Sequence edits at the interface of an antibody Fv with NinG

The target is NinG, whose residues carry no prefix: MKRITQREALDLGLTRFYTGKKCIHGHDSERYTLSGECVQCNNERARRQAKLRSEKMKAARMAREAA

The starting Fv, numbered sequentially along its heavy (H:) and light (L:) chains, is: VH: QVQLVQSGAEVKKPGSSVKVSCKASGGSFSSLVLGWVRQAPGQGLEWVGSVLLARGTTNYARKFQGRVTITADKSSNIAYMELTSLRFEDTAVYYCARVFTSLPKSTGRRIAQLLAVWGQGTTVTVSS VL: QSALTQPPSASGSPGQSVTISCTGTYNDVGFSNDVSWYQQHAGKVPKLMIFENNPRLSGVPDRFSGSKSGNTASLTVSGLQAEDEADYYCSSSAVLLQQLVFGGGTKLTVL

A model of the two together, with the target as the first chain:
Amino acid sequence: MKRITQREALDLGLTRFYTGKKCIHGHDSERYTLSGECVQCNNERARRQAKLRSEKMKAARMAREAA
Amino acid sequence: QVQLVQSGAEVKKPGSSVKVSCKASGGSFSSLVLGWVRQAPGQGLEWVGSVLLARGTTNYARKFQGRVTITADKSSNIAYMELTSLRFEDTAVYYCARVFTSLPKSTGRRIAQLLAVWGQGTTVTVSS
Amino acid sequence: QSALTQPPSASGSPGQSVTISCTGTYNDVGFSNDVSWYQQHAGKVPKLMIFENNPRLSGVPDRFSGSKSGNTASLTVSGLQAEDEADYYCSSSAVLLQQLVFGGGTKLTVL
Repeated sequence: MKRITQREALDLGLTRFYTGKKCIHGHDSERYTLSGECVQCNNERARRQAKLRSEKMKAARMAREAA
Repeated sequence: QVQLVQSGAEVKKPGSSVKVSCKASGGSFSSLVLGWVRQAPGQGLEWVGSVLLARGTTNYARKFQGRVTITADKSSNIAYMELTSLRFEDTAVYYCARVFTSLPKSTGRRIAQLLAVWGQGTTVTVSS
Repeated sequence: QSALTQPPSASGSPGQSVTISCTGTYNDVGFSNDVSWYQQHAGKVPKLMIFENNPRLSGVPDRFSGSKSGNTASLTVSGLQAEDEADYYCSSSAVLLQQLVFGGGTKLTVL
């Protein structure tokens, strides 16, 4: 991936940038320009949140059925 | 911090034209795309069009094709939106916003546009 | 005319979760359009909250989360607070024309 700083991405109006450095969790990933967050960290969080929502909906359904 | 400052409120008669300006400041811009969104009273957001200031390249929403002209002064980072043949239905707040884009990748992610920075809005009232 | 369908209203009590949907009206199943979410308090300028389906803009509380499955994007507000009362708009870009499209908006009421 081509290296681009957050400042350069802001100047170009791009939603992502790549430093070539791993994030604190060891990902070699792009970062979001508007937050600075590692894209792969965000993706892992989004998957975890989706799993929690699915489990909560399943539990709520089971509770309604048991009542 | 990046700021978008728009021209002041306008009152216009039906059949006339209005030209609203938007100036980007507070940053260095290698590629500046300014977009226009309007909102009629009590209504939702509606895309009008955009301009890439460096090239003057425009993209207009189909609804406004033929009535809207968006121009740019890249040396001062100002965009202008002109709407002609005004109707009562054109009464709205007109916002400019800075467009950010994603780039396509081999993984099939599409180009997306989002409006990260907004101007304060310009109220245009069409009244006889 | 919005190509993105949102419920016109949603409501919840403080501390609850509310989900606002945004469904595309086009059946282009081979296309994956990224969705953004905007918040607008009454009388205020719209503000970008969520972009590229789920990442938050800096300063947006983590009780706001975005997701997308198929042609439907969702904004979930958990731990609902009074200040979350606002209009919420989704948006997407049409791939072939690079047109930005907004949903019709959802008025979120905190009871």

All structures and binding effects described here are computed rather than measured, and may be mistaken.

The first step introduces H:V99S + H:S102H, and predicted affinity goes down. Old and new residues alike only graze the target, H:99 at G13 and H:102 at T15. Elsewhere, H:S30 loses its backbone hydrogen bond with D11 and its packing against D11 and L12, which suggests an indirect cost. The starting sequence remains the working design.

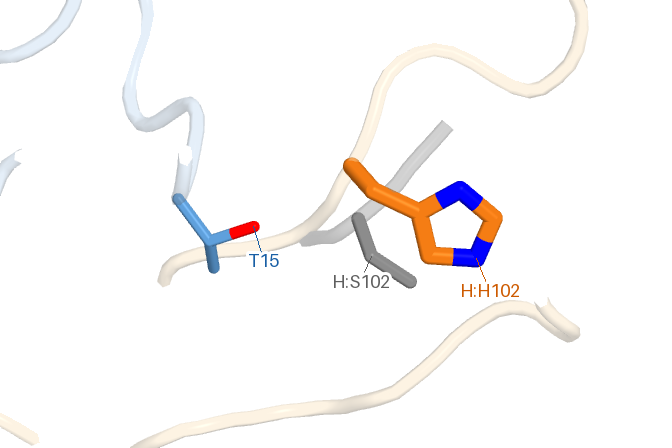
H:S102H beside target T15, with the old side chain in gray, the new one in orange and the target in blue. Only one of the repeated predictions is pictured each time, with dashes for its possible hydrogen bonds; the text goes by what most predictions agree on, which may be fewer bonds.

In simulations of the complex, the H:S30R + H:F100I variant is predicted to bind far less favorably than the working design. H:F100 lies against L10, G13, L14 and L34, whereas the smaller, branched isoleucine gives up L10 and L34 and picks up T15. H:R30 keeps the backbone bond with D11 but packs only against L12. Losing the ring's hydrophobic reach is the likelier cause, although the edits are not separated. Both are discarded.

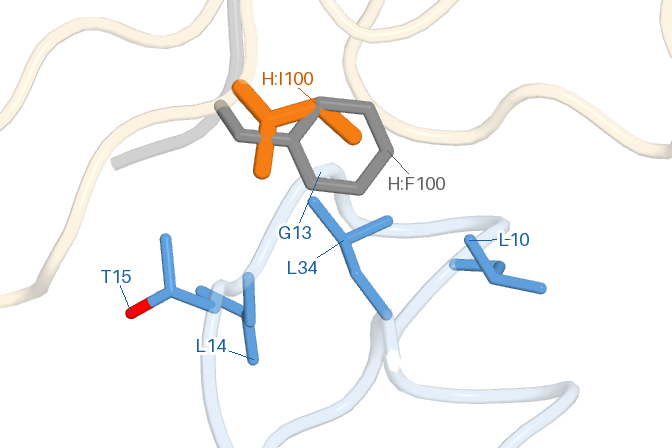
H:F100I among target L10, G13, L14, T15 and L34.

H:R109Y + L:N54Y is predicted to be unfavorable for binding. The first edit removes a positive charge near R16 and makes no lasting contact, while the second trades a hydrogen bond to N42 for packing against A46. Contacts also shift elsewhere, with H:F100 leaving L14 and L:E52 meeting Y32. The losses apparently outweigh any relief of repulsion, and the pair is dropped.

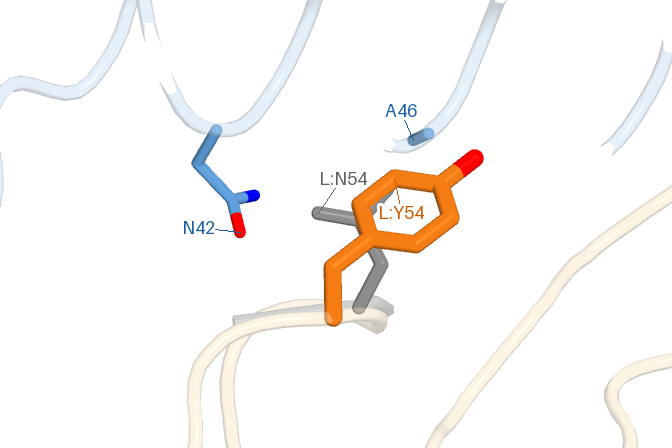
L:N54Y with target N42 and A46.

The H:S31N + L:V29P variant is predicted to bind more strongly. H:N31 still rests against L12 but lacks the serine's backbone bond with D11. Its neighbor H:S30 gains a side-chain hydrogen bond to the D11 backbone while losing its packing, and L:29 has no stable contact before or after. These exchanges do not clearly explain the gain. Both edits enter the working design.

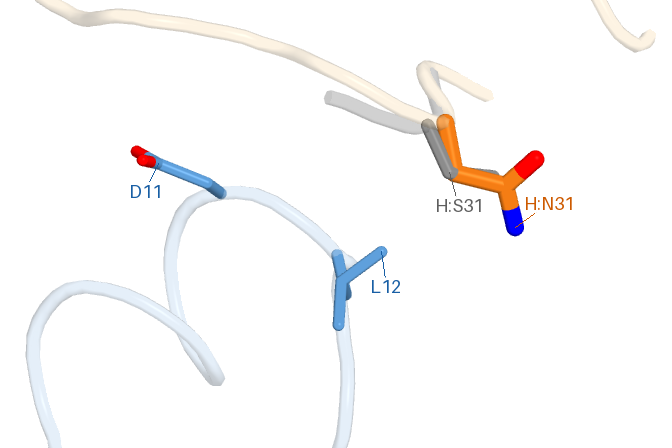
H:S31N with target D11 and L12.

After H:S28Y + H:S30K, modelled binding remains comparable. The tyrosine packs against D11, which H:S28 only brushes. The lysine keeps the backbone bond with D11 and replaces the serine's side-chain bond with packing against D11 and L12. Added surface contact may simply offset the lost polar one, and neither edit is kept.

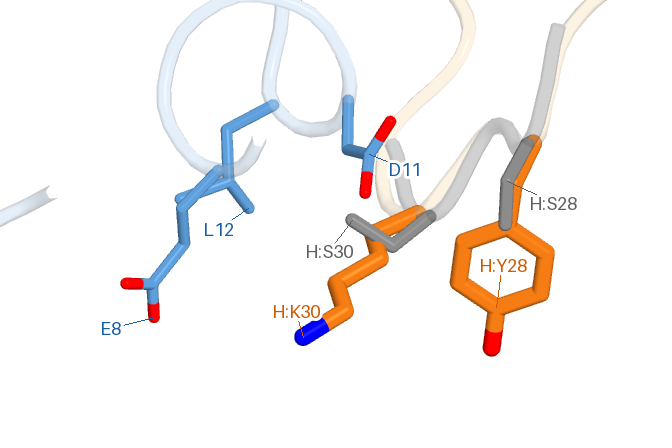
H:S28Y + H:S30K near target E8, D11 and L12.

Predicted affinity for the H:S28T + L:L57M variant stays the same. Threonine, one methyl group larger than serine, now packs against D11. Methionine preserves the leucine's hydrophobic contact with L34, but the adjacent L:S58 loses its backbone bond to that residue. A gain and a loss may cancel here, and the working design is unchanged.

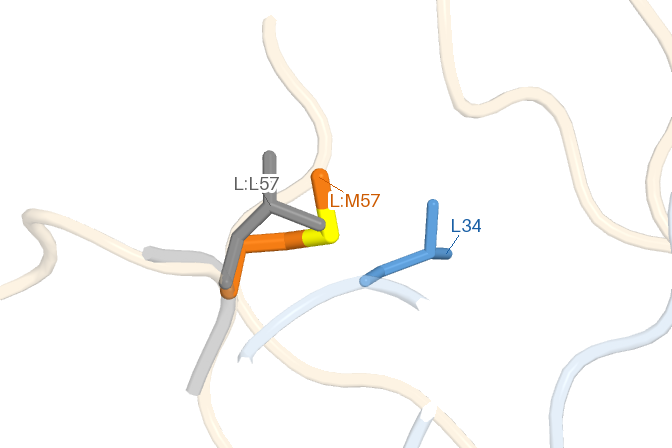
L:L57M beside target L34.

In simulations, the H:T101K + L:P55A variant is predicted to bind more favorably than the working design. H:101 bonds to G13 and T15 through main-chain atoms, so lysine preserves the pairing that threonine makes. L:A55 retains the proline's contact with Y32 but not with N42, and L:E52 now also packs against Y32. A better fit around that aromatic ring may contribute, but neither edit can be credited alone. Both are carried forward.

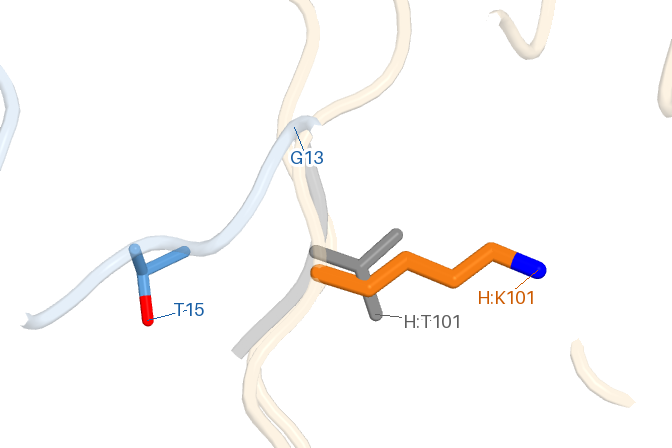
H:T101K with target G13 and T15.

H:S30L + H:K105M is computed to be neutral for binding. Leucine adds packing against D11 and L12 to the existing backbone bond. The uncharged methionine forfeits the lysine's salt bridge with E30, while H:S106 gains hydrogen bonds to E30 and R16, which may compensate. The edits are not adopted.

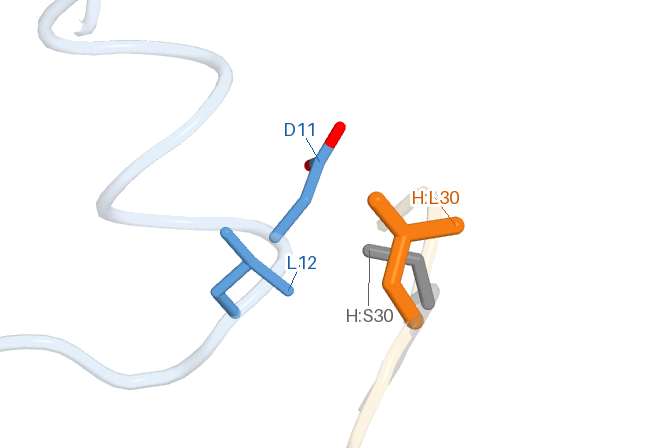
H:S30L with target D11 and L12.

The H:V99E + H:F100Y variant is expected to bind much less strongly. Tyrosine keeps the phenylalanine's contacts with L10, G13 and L34 but loses L14. Glutamate, like valine, only skims G13, and H:S30 loses its backbone bond with D11. A hydroxyl and a charge may be costly to accommodate in or beside this leucine-rich patch, though their shares are unresolved. Both edits are rejected.

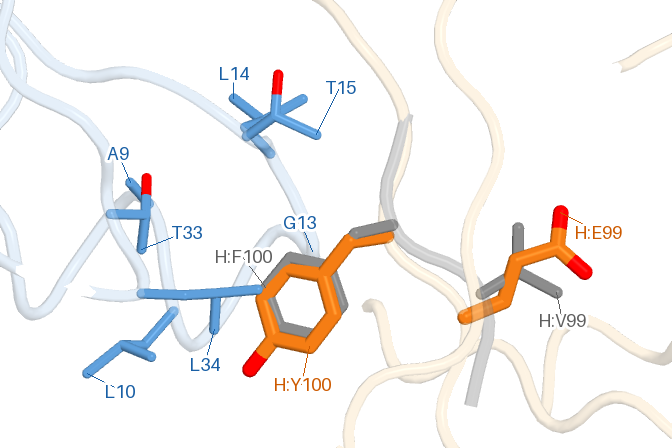
H:V99E + H:F100Y with target residues including L10, G13, L14 and L34.

Predicted binding improves after H:S28T + L:L57P. Threonine again packs against D11. Proline gives up the leucine's packing against L34 and only brushes L34 and S35, but L:S58 now adds a side-chain hydrogen bond to the L34 backbone alongside its main-chain one. Since H:S28T brings no net gain when paired with L:L57M, proline may help by restraining the local backbone, although that comparison involves an earlier working design. Both edits are retained.

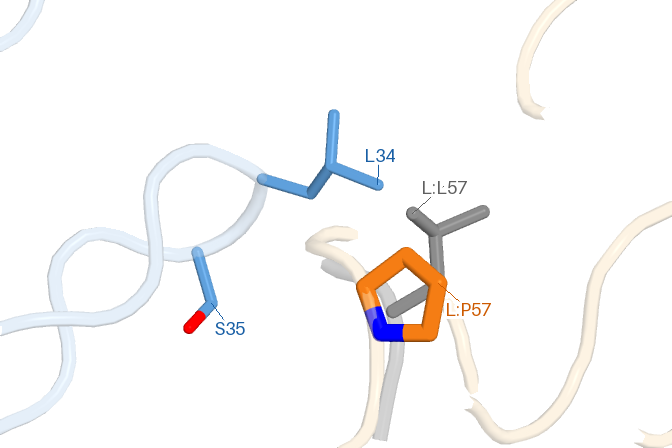
L:L57P beside target L34 and S35.

With H:S30A + L:S58D, predicted affinity is essentially unchanged. Alanine keeps the backbone bond with D11 and adds packing against D11 and L12. Aspartate preserves the main-chain bond with L34 but, lacking the serine's hydroxyl donor, loses the second bond. The effects may be small or may balance, and the working design stands.

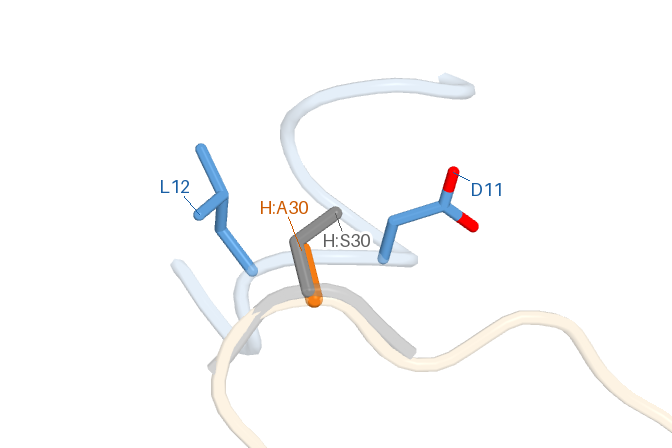
H:S30A with target D11 and L12.

In simulations, the H:F29L + H:V99I variant is computed to bind about as favorably as the working design. Leucine loses the phenylalanine's glancing contact with D11, and isoleucine, a close relative of valine, stays at the fringe of G13. The backbone bond between H:S30 and D11 disappears, suggesting that this bond alone is not decisive. Neither edit is taken up.

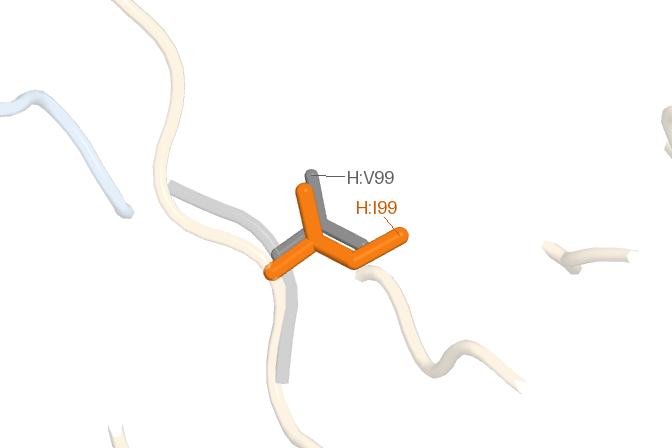
H:V99I, with no target residue close enough to be drawn.

H:S106T + L:S58Q is predicted to be neutral for binding. In the working design H:S106 hydrogen-bonds to R16 and E30, and threonine loses both bonds. Glutamine keeps only the main-chain bond with L34, while H:S30 regains a side-chain bond to the D11 backbone. The lost bonds seem to be worth little on balance, perhaps because water can replace them. Both serines stay.

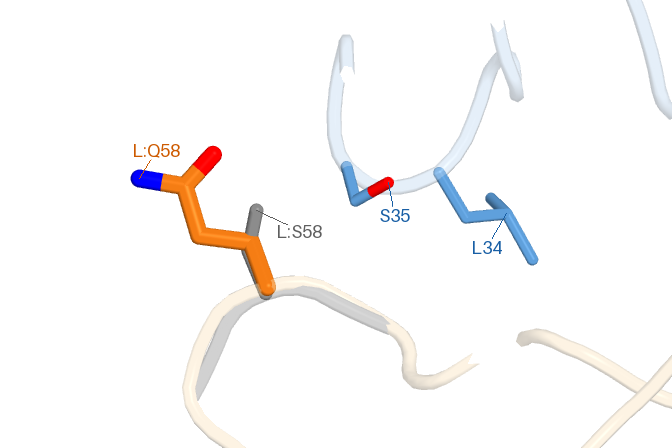
L:S58Q beside target L34 and S35.

The H:R98F + H:L103S variant is expected to bind far less strongly. H:R98 donates hydrogen bonds to the backbone of L10 and D11 near the end of a target helix, where free carbonyls suit a positive side chain. Phenylalanine cannot do this, and the small, polar H:S103 loses the leucine's packing against L14. The pose shifts, with H:F100 also leaving L14 and H:S30 losing its bond with D11. Either edit could be responsible, and both are discarded.

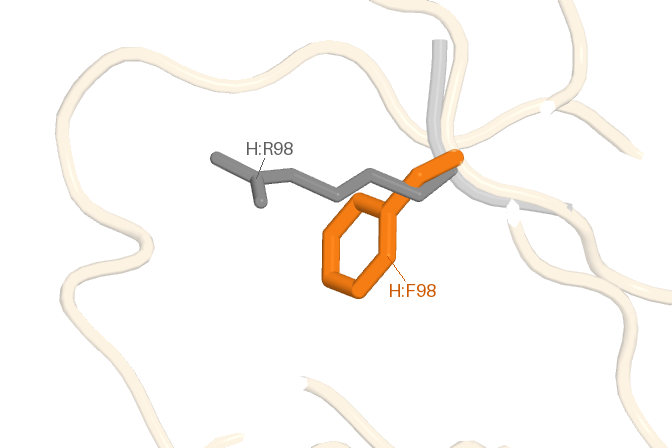
H:R98F, with the old binder laid onto the new pose and no target residue close enough to be drawn.

Modelled binding deteriorates sharply after H:V99W + L:R56V. Tryptophan packs against D11, whereas valine only grazes G13, and L:V56 removes a positive charge near R45 without forming a contact. Both changes look helpful locally, yet the Fv adopts a different pose, possibly because the bulky indole does not fit the original arrangement. The pair is set aside.

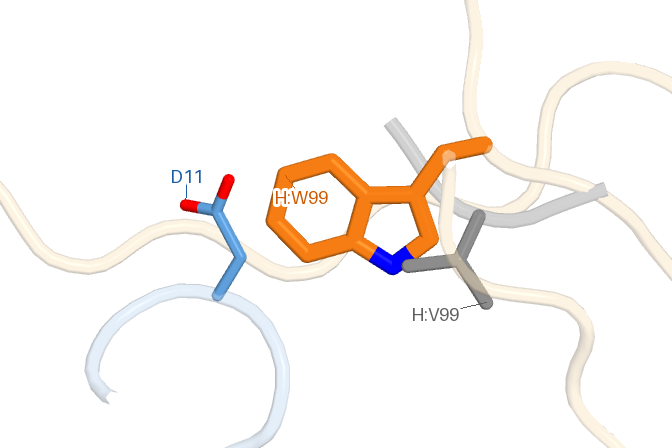
H:V99W near target D11, with the old binder laid onto the new pose.

Predicted affinity for the H:F100L + L:F51Y variant falls steeply. Leucine reaches G13 and L34 but loses L10 and L14. L:Y51 keeps the phenylalanine's packing against Y32 and L34 and adds a hydrogen bond to the L34 backbone. The visible loss is thus at H:100, suggesting that hydrophobicity without the ring's size and shape is insufficient, although a cost from the tyrosine cannot be excluded. Neither edit is kept.

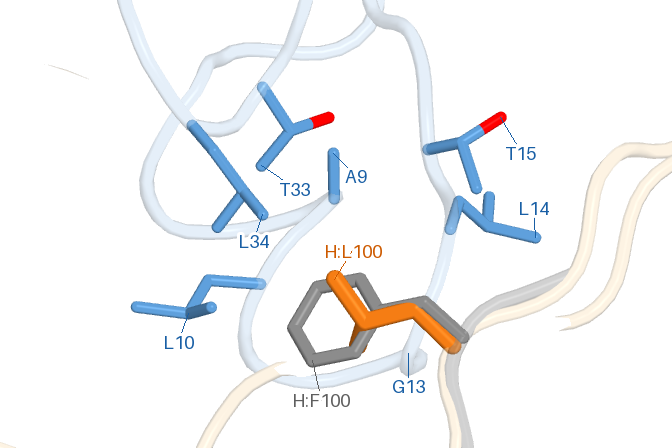
H:F100L with target residues including L10, G13, L14 and L34.

The best design overall carries H:S28T + H:S31N + H:T101K + L:V29P + L:P55A + L:L57P and is predicted to bind far better than the starting Fv, with a confidently modelled interface. Its sequence is: VH: QVQLVQSGAEVKKPGSSVKVSCKASGGTFSNLVLGWVRQAPGQGLEWVGSVLLARGTTNYARKFQGRVTITADKSSNIAYMELTSLRFEDTAVYYCARVFKSLPKSTGRRIAQLLAVWGQGTTVTVSS VL: QSALTQPPSASGSPGQSVTISCTGTYNDPGFSNDVSWYQQHAGKVPKLMIFENNARPSGVPDRFSGSKSGNTASLTVSGLQAEDEADYYCSSSAVLLQQLVFGGGTKLTVL

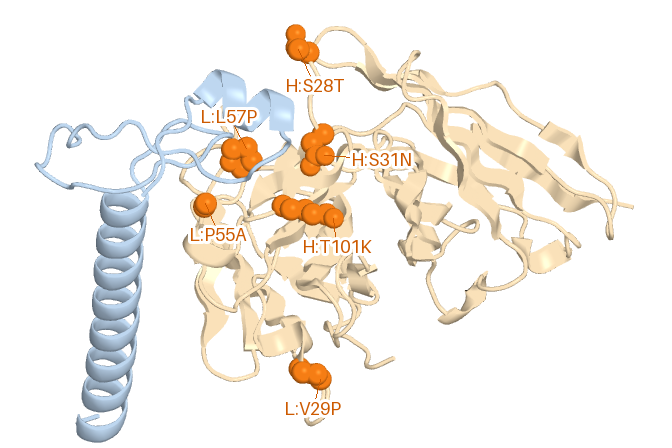
The whole final complex, with NinG in pale blue, the Fv in pale orange and side chains that differ from the start as orange spheres.

The predictions favor a binder that covers the target's leucines and hydrogen-bonds to the backbone around them. In the heavy chain, this means phenylalanine at H:100 across L10, G13, L14 and L34, arginine at H:98 for the carbonyls of L10 and D11, and a hydrophobic side chain at H:103 against L14. The main chain of H:101 pairs with G13 and T15, while H:T28 and H:N31 rest against D11 and L12, respectively.

In the light chain, the favored arrangement places aromatic L:F51 against Y32 and L34, acidic L:E52 by T15 and R16, and polar L:N54 at N42. Alanine at L:55 meets Y32, and proline at L:57 accompanies two bonds from L:S58 to L34. Positions H:30, H:105, H:106 and L:58 appear tolerant of substitution.

Because the edits come in pairs, these preferences remain inferences. They argue against replacing H:F100, even conservatively, against removing H:R98 and H:L103 together, and against polar, charged or very bulky residues at H:99, where valine or isoleucine serves. Removing an arginine near a like charge does not rescue either variant that includes such an edit, and added contacts bring no predicted gain when the central packing or the pose is disturbed.